A nanobody against a bacterial Roadblock/LAMTOR2 domain-containing protein

The nanobody covers a surface of this bacterial Roadblock/LAMTOR2 protein formed by the N-terminal helix, an exposed strand edge and the start of a second helix. Every contact and outcome here comes from computed structures; nothing has been measured.

Target sequence: MDFRGILLEMIHNVEGSIASSFCGIDGIGVETVVLDKDIDANEAEVEISTMLKVIGEIANNLQAGNIRSFIFEAEKFNGLLEKCGNDYFICILLKPESNIGKARYVLRKYAKMIEKEI

Starting nanobody, numbered sequentially: QVQLQESGGGLVQAGDSLRLSCAASGRTSRIAAMGWFRQAPGKEREFVAASYKSNMYADSVKGRFTISRNNAKNTVYLQMNSLKPEDTAVYYCVAVELRPTGSPGVYQVDYYWGQGTQVTVSS

Modelled complex:
């Protein structure tokens, strides 16, 4: 499976993409691609991984079960995470003016595509 | 350090076909993918298609456009069938490098752009 190619295809189909990542549910990154040259790619990967760990811990502490998706909207960028099979998440960071609804649709499409191959 | 030259644009009627070509020169050994974006008047540049390990397409062109690549010539082609007036745009060739960052699995995407070729589809 070519996760790098899948991430590249996904971000090309989502206007305003800043970065995308394929991560384990434990927050350990598998592949990360960064489009925005003003963002340090290593810092982006670290922060995406940290976000996954934190939301997982919160869900566990609240006894909410497994996280299926997470969306945040902020002044400088938005983030979307979607569960991909049992053990992974696919993540995307977007410019704040991006179409989050379309981005979520595309993210789910690629999550299901990857799910079939793992 | 990558130069891209598009060709094959023009004026055609709705329903016609057109084939675009783009040749890369210069430092081409690090090109991971080649492809096309387009920009209609008053709109942002949007993805059309790219040839990587597999071919990628925007939803709006899937089934009508076909991308192909000749790696020996560092050339990418876009076969555009069943053209519609809404396909009217300047088509830009793009070369994509995936630059390693020193962290395993983490890449910076770098784009190199051509000058563009006009495609006009009249009804």
């Amino acid at each position: 499976m070519d996760f790098r190619g899948i991430l590249l295809e996904m971000i090309h189909n989502v206007e305003g993409s800043i970065a995308s990542s394929f991560c384990g549910i434990d927050g350990i990154g598998v592949e990360t691609v960064v489009l925005d040259k003003d963002i340090d790619a290593n810092e982006a990967e670290v922060e995406i991984s940290t976000m996954l760990k934190v939301i997982g811990e919160i869900a566990n502490n609240l006894q909410a079960g497994n996280i299926r998706s997470f969306i945040f909207e902020a002044e400088k960028f938005n983030g979307l995470l979607e569960k991909c099979g049992n053990d992974y998440f696919i993540c995307i960071l977007l410019k704040p003016e991006s179409n989050i609804g379309k981005a979520r649709y595309v993210l789910r499409k690629y999550a299901k595509m990857i799910e079939k191959e793992i | 350090q990558v130069q891209l030259q598009e060709s094959g644009g023009g004026l055609v009627q709705a329903g016609d076909s057109l084939r675009l070509s783009c040749a890369a020169s210069g430092r081409t050994s690090r090109i991971a993918a080649m492809g096309w974006f387009r920009q209609a008047p008053g709109k942002e540049r949007e993805f059309v298609a790219a040839s990587y390990k597999s071919n990628m397409y925007a939803d709006s062109v899937k089934g009508r456009f076909t991308i192909s690549r000749n790696n020996a010539k560092n050339t990418v082609y876009l076969q555009m069938n069943s053209l519609k007036p809404e396909d009217t745009a300047v088509y830009y060739c793009v070369a994509v490098e995936l630059r390693p960052t020193g962290s395993p699995g983490v890449y910076q995407v770098d784009y190199y752009w051509g000058q563009g070729t006009q495609v006009t589809v009249s009804s």

CDR3 pairs with the strand at target T32 and V34, while CDR2 lies against the first helix. Each step makes substitutions in the parent sequence, the best nanobody so far.

The first step is Y107->R + D110->S. Y107 packs against and hydrogen-bonds to target R4 while its backbone pairs with the strand; D110 forms a salt bridge with target K37. The change is predicted to be strongly deleterious, leaving no reliable binding mode. Charge repulsion from target R4 and the lost bridge are both plausible causes.

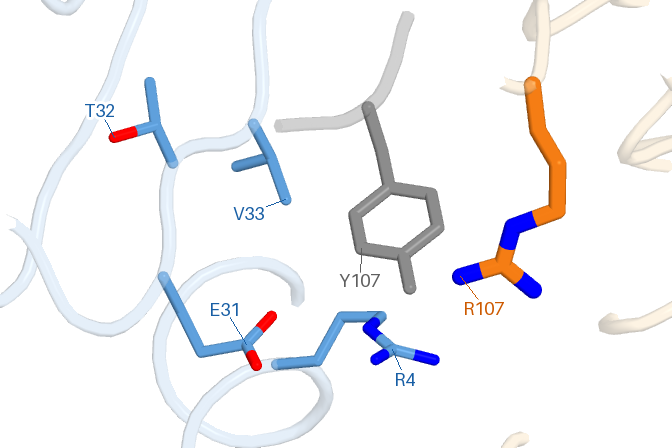
Y107->R overlaid on the parent pose near target R4 and E31 to V33, with the old side chain gray, the new orange and the target blue. Throughout, dashed lines are the polar contacts of just the one model drawn; the text goes by what most predictions agree on, which may be fewer bonds.

Y52->N + G105->N + Y107->H changes the same tyrosine, along with Y52, which rests on target G5, and G105, whose backbone bonds to target T32. This is computed to be highly unfavorable. The nanobody cannot be placed with confidence, perhaps because two aromatic contacts are disturbed at once.

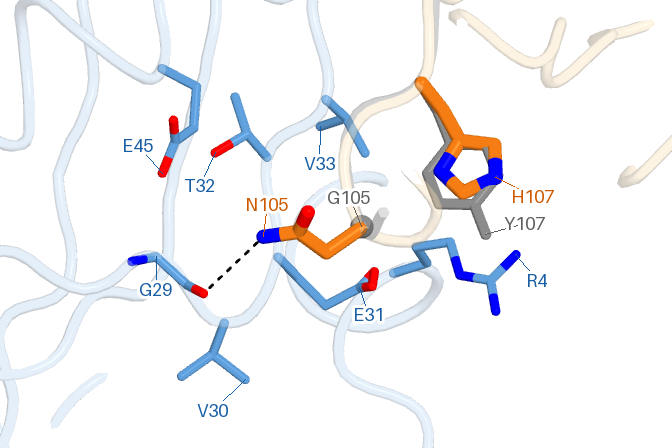
Y107->H and G105->N with target R4, G29 to V33 and E45.

G105->A + Y107->K alters the two strand-pairing positions beside target T32. The prediction is strongly deleterious, again without a dependable pose. Lysine may be repelled by target R4, though the alanine's effect cannot be separated.

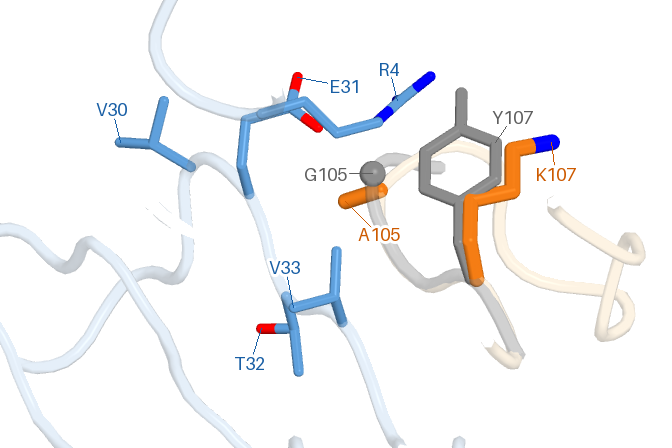
Y107->K and G105->A with target R4 and V30 to V33.

In K53->T + S103->R, the outgoing lysine forms a salt bridge with target D2 and the serine hydrogen-bonds to target N42. The pair is predicted to be beneficial and is carried forward. R103 lies against target N42 and pairs with E45, the T53 backbone bonds to target E9, and Y52 shifts onto target E9 and H12. A long cation plausibly suits the acidic second helix, but the CDR2 rearrangement may also contribute.

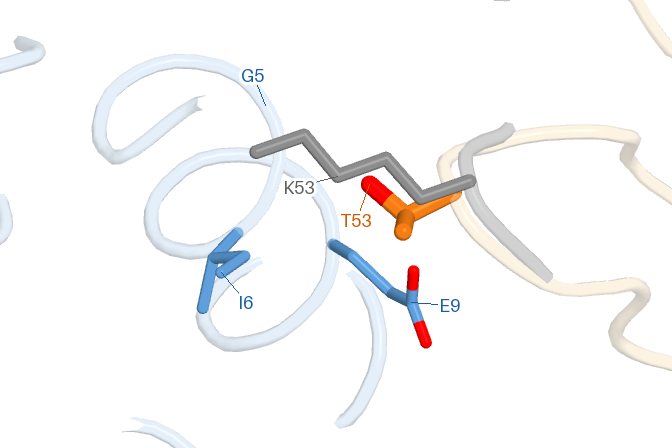
K53->T, with the old binder overlaid on the new pose, near target G5, I6 and E9.

Next comes S54->I + Y107->F, where S54 now hydrogen-bonds to target E9 and Y107 to target R4. The result is computed to be very unfavorable, with no trustworthy pose. Both substitutions remove a bonding hydroxyl, and either could be responsible.

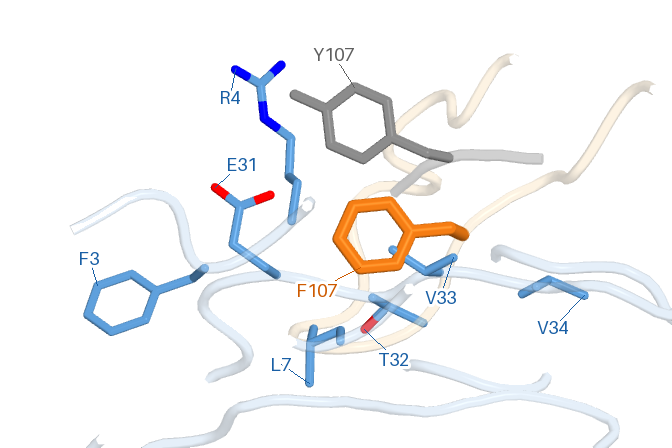
Y107->F overlaid on the parent pose, with target F3, R4, L7 and E31 to V34.

A33->T + M56->D + G105->K replaces an alanine grazing target L8, a methionine against target N13 and the strand-paired glycine. It is predicted to be deleterious. K105 keeps the backbone bond and reaches target V30 and E31, but D56 makes little contact, and T53 and S54 lose their bonds to target E9. An aspartate may be unwelcome near that glutamate.

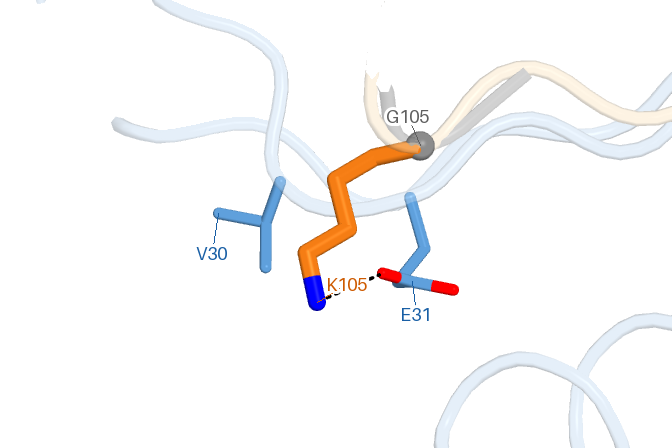
G105->K with target V30 and E31.

A33->E + M56->F + Q108->Y revisits two of those sites and adds Q108, which bonds to the target backbone at V34 and L35. Computed to be favorable, this becomes the parent sequence. E33 hydrogen-bonds to target H12, and framework F37 and F47 close around that histidine as Y52 returns to target G5. F56 covers target G5 and E9, and Y108 lies on target V34 and A41. A helix glycine leaves a flat patch that probably suits aromatic rings.

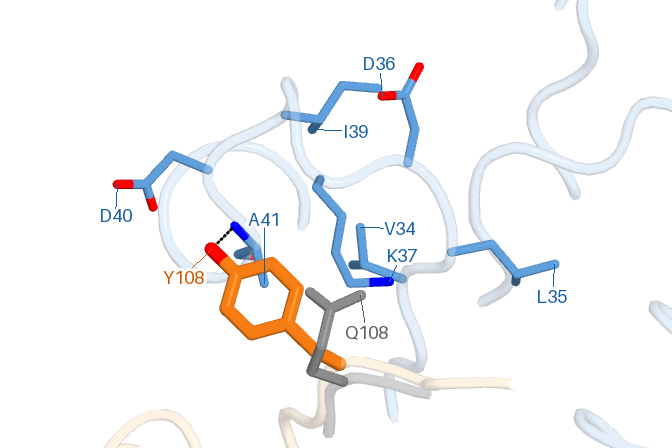
Q108->Y with target V34 to K37 and I39 to A41.

G105->Y + Y107->L returns to the residues paired with target T32 and, for Y107, touching target R4. The combination is predicted to be neutral, so the parent sequence stays. Strand pairing survives, L107 still touches target R4, the new tyrosine meets target V30, and the P104 backbone bonds to target R4, although D110 loses its salt bridge. Y107 is thus replaceable here, possibly because the added contacts compensate.

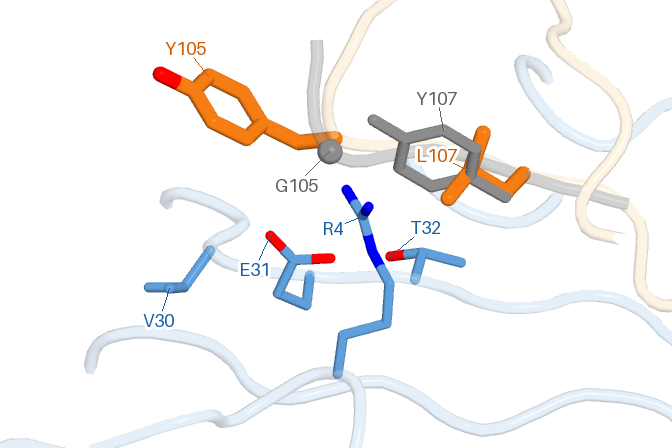
Y107->L and G105->Y with target R4 and V30 to T32.

R30->G + E33->A + F56->M changes an arginine with no stable contact and reverts the residues on target H12 and on G5 and E9. The computed effect is unfavorable. A33 and M56 only brush the helix, and F37 and F47 leave target H12. This suggests that E33, F56 or both contributed to the earlier gain.

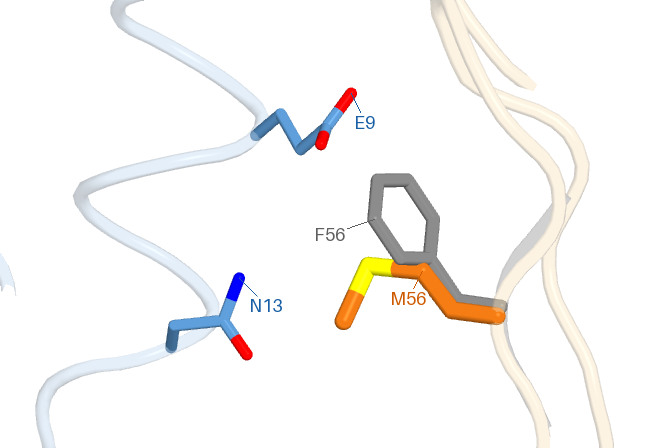
F56->M, with the old binder overlaid on the new pose, near target E9 and N13.

In T101->L + V109->W, the threonine bonds to target N42 and the valine sits among target L8, V33 and L35. The step is predicted to be severely deleterious. L101 trades its hydrogen bond for contact with target V34, W109 reaches target R4 but leaves L35, and the D110 bridge breaks. Tryptophan may be too large for this hydrophobic groove.

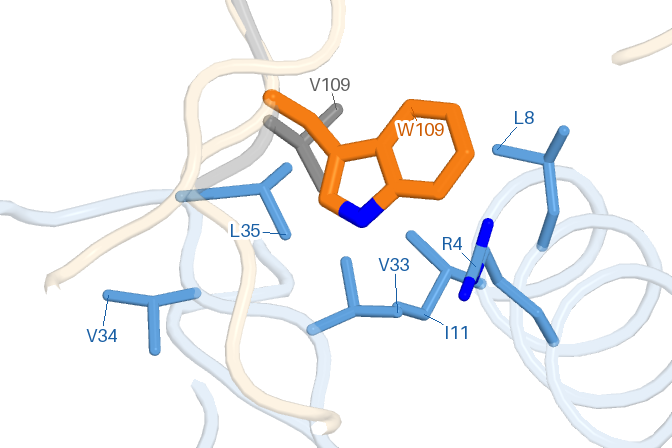
V109->W with target R4, L8, I11 and V33 to L35.

A50->Q + T53->L replaces an alanine skimming target H12 and a threonine now bonded to target D2. This is computed to be unfavorable. L53 lies on target G5 and I6 and Q50 gains nothing, while F37 and F47 lose target H12 and D59 loses its bridge to target K109. The larger residues may displace this face of the nanobody.

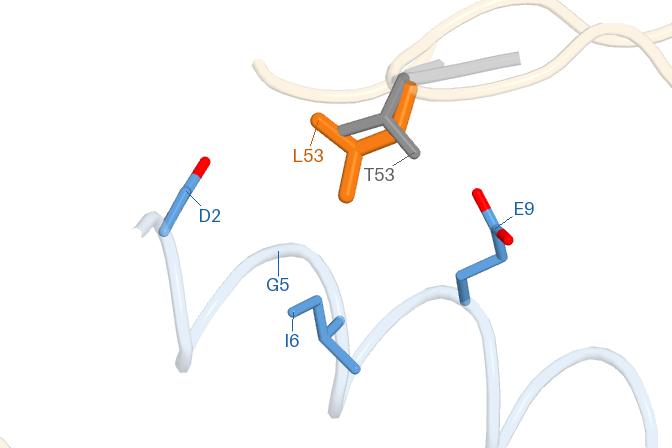
T53->L, with the old binder overlaid on the new pose, near target D2, G5, I6 and E9.

V106->G + Y111->R removes a valine touching target T32, A41 and E45 and a tyrosine bonded to target H12. The change is predicted to be beneficial, and both substitutions are kept. G106 scarcely reaches target T32, and R111 lies along target L35. The contacts do not explain the gain; glycine might ease strain in the loop.

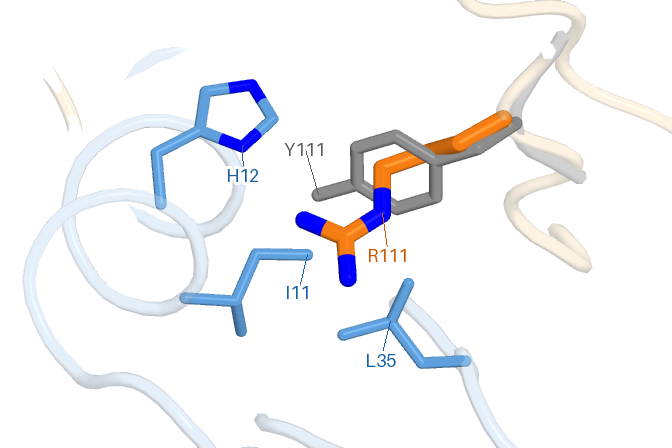
Y111->R with target I11, H12 and L35.

E33->W + F56->L + R103->K alters the partner of target H12, the ring over target G5 and E9, and the arginine bonded to target T32, N42 and E45. The outcome is computed to be strongly unfavorable. W33 touches target L8 and H12 without a hydrogen bond, L56 keeps only target E9, and K103 retains the salt bridge but loses target T32. V109 also comes away from target L8 and I11, perhaps through crowding by the tryptophan.

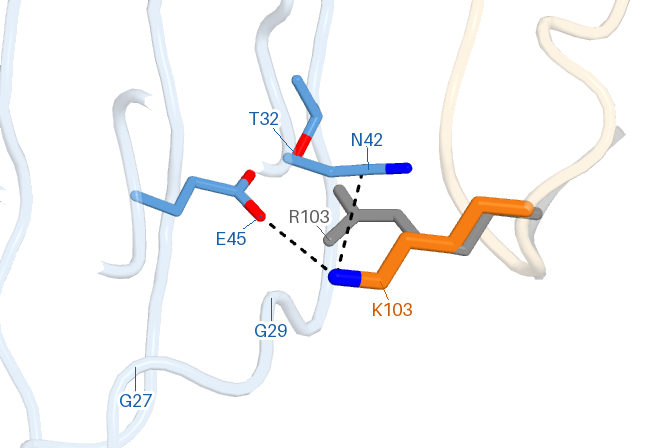
R103->K with target G27, G29, T32, N42 and E45.

R30->G + S54->T + R99->T involves three residues that now lack any persistent target contact. It is predicted to be beneficial and becomes the parent sequence. The new residues make no stable contact either, so the interface offers no explanation. Shedding two positive charges might help indirectly.

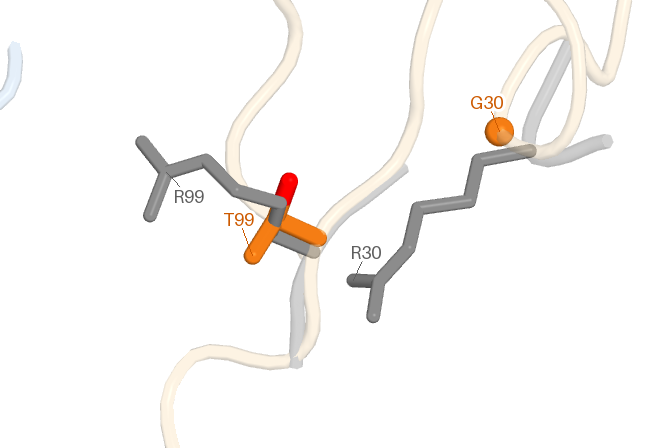
R30->G and R99->T, with no target residue near enough to draw.

With E33->A + F56->Y + R103->L, the outgoing residues engage target H12, E9 and the T32, N42 and E45 cluster, respectively. The predicted effect is highly deleterious. A33 loses the histidine, Y56 covers target G5 and E9, and L103 rests on the second helix without polar bonds. Since the ring at 56 is preserved, the lost polar interactions at 33 and 103 are the likelier cause.

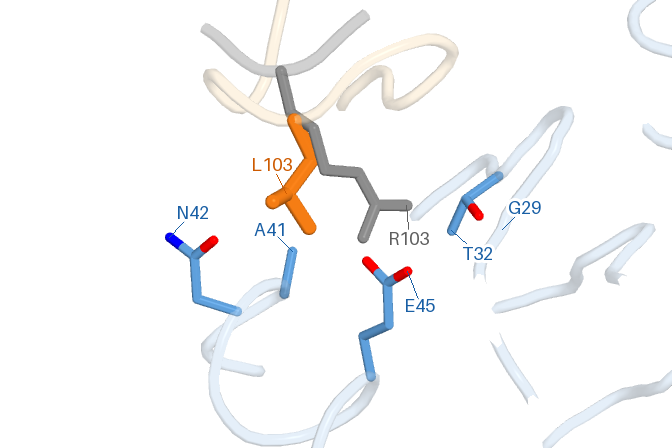
R103->L with target G29, T32, A41, N42 and E45.

Y52->K + L98->V changes a ring spanning target R4, G5 and L8 and a leucine against target L8. It is computed to be unfavorable. K52 forms salt bridges with target D2 and E9 and V98 touches target R4, but T53 and Y107 lose their hydrogen bonds to target D2 and R4. The new ion pairs apparently do not repay the lost packing and bonds.

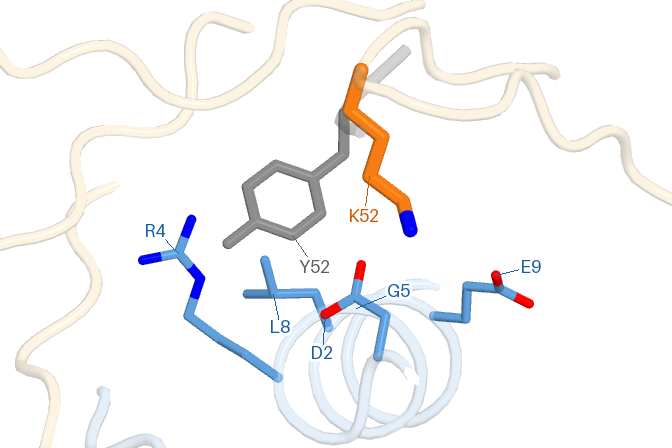
Y52->K with target D2, R4, G5, L8 and E9.

Y52->P + Y108->H replaces that same ring and the tyrosine now on target V34 and K37. This is predicted to be strongly deleterious. P52 has no lasting contact, H108 keeps only target K37, and the D59 bridge is lost. Reduced aromatic packing is a likely cause, and proline may also distort CDR2.

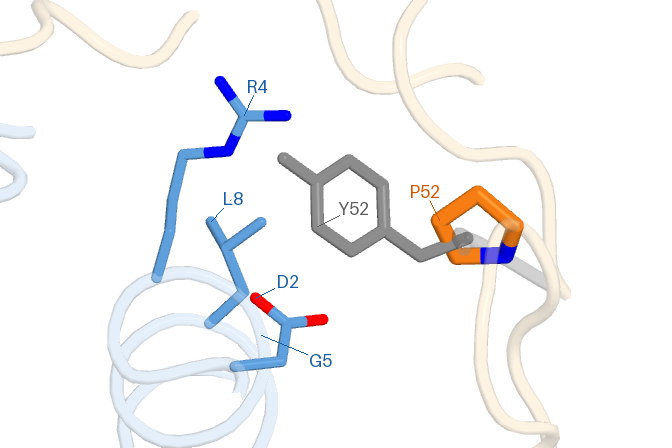
Y52->P with target D2, R4, G5 and L8.

The best design carries R30->G + A33->E + K53->T + S54->T + M56->F + R99->T + S103->R + V106->G + Q108->Y + Y111->R. It is computed to be far more favorable than the start, with a confidently predicted interface.

Final sequence: QVQLQESGGGLVQAGDSLRLSCAASGRTSGIAEMGWFRQAPGKEREFVAASYTTNFYADSVKGRFTISRNNAKNTVYLQMNSLKPEDTAVYYCVAVELTPTGRPGGYYVDRYWGQGTQVTVSS

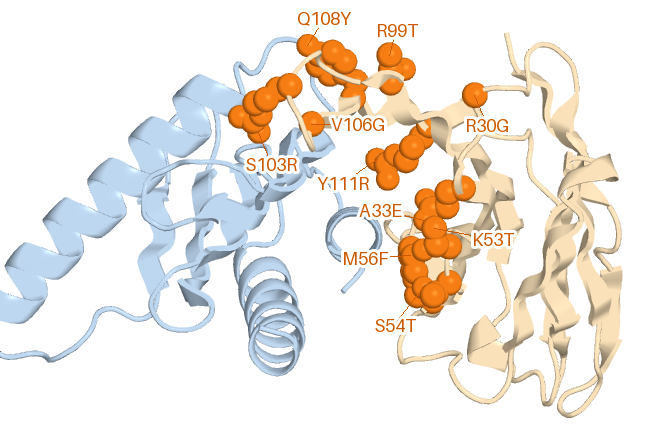
The final complex, with the target pale blue, the binder pale orange and side chains that differ from the start as orange spheres.

The predictions favor a CDR3 whose backbone at 105, 107 and 109 pairs with target T32 and V34. Around it they favor a compact valine at 109 among target L8, I11, V33 and L35, tyrosine at 108, and arginine at 103 to engage target T32, N42 and E45. Tyrosine at 107 suits target R4; the only tolerated replacement is leucine, accompanied by G105->Y.

On the first helix, the models prefer aromatic rings at binder 52 and 56, a small polar residue at 53, and glutamate at 33 holding target H12 alongside F37 and F47. Binder D59 and D110 pair with target K109 and K37. Because substitutions always come in groups, these preferences are inferences. The predictions argue against cations at 107, tryptophan at 33 or 109, and giving up the ring at 52 or the polar bonds at 33 and 103.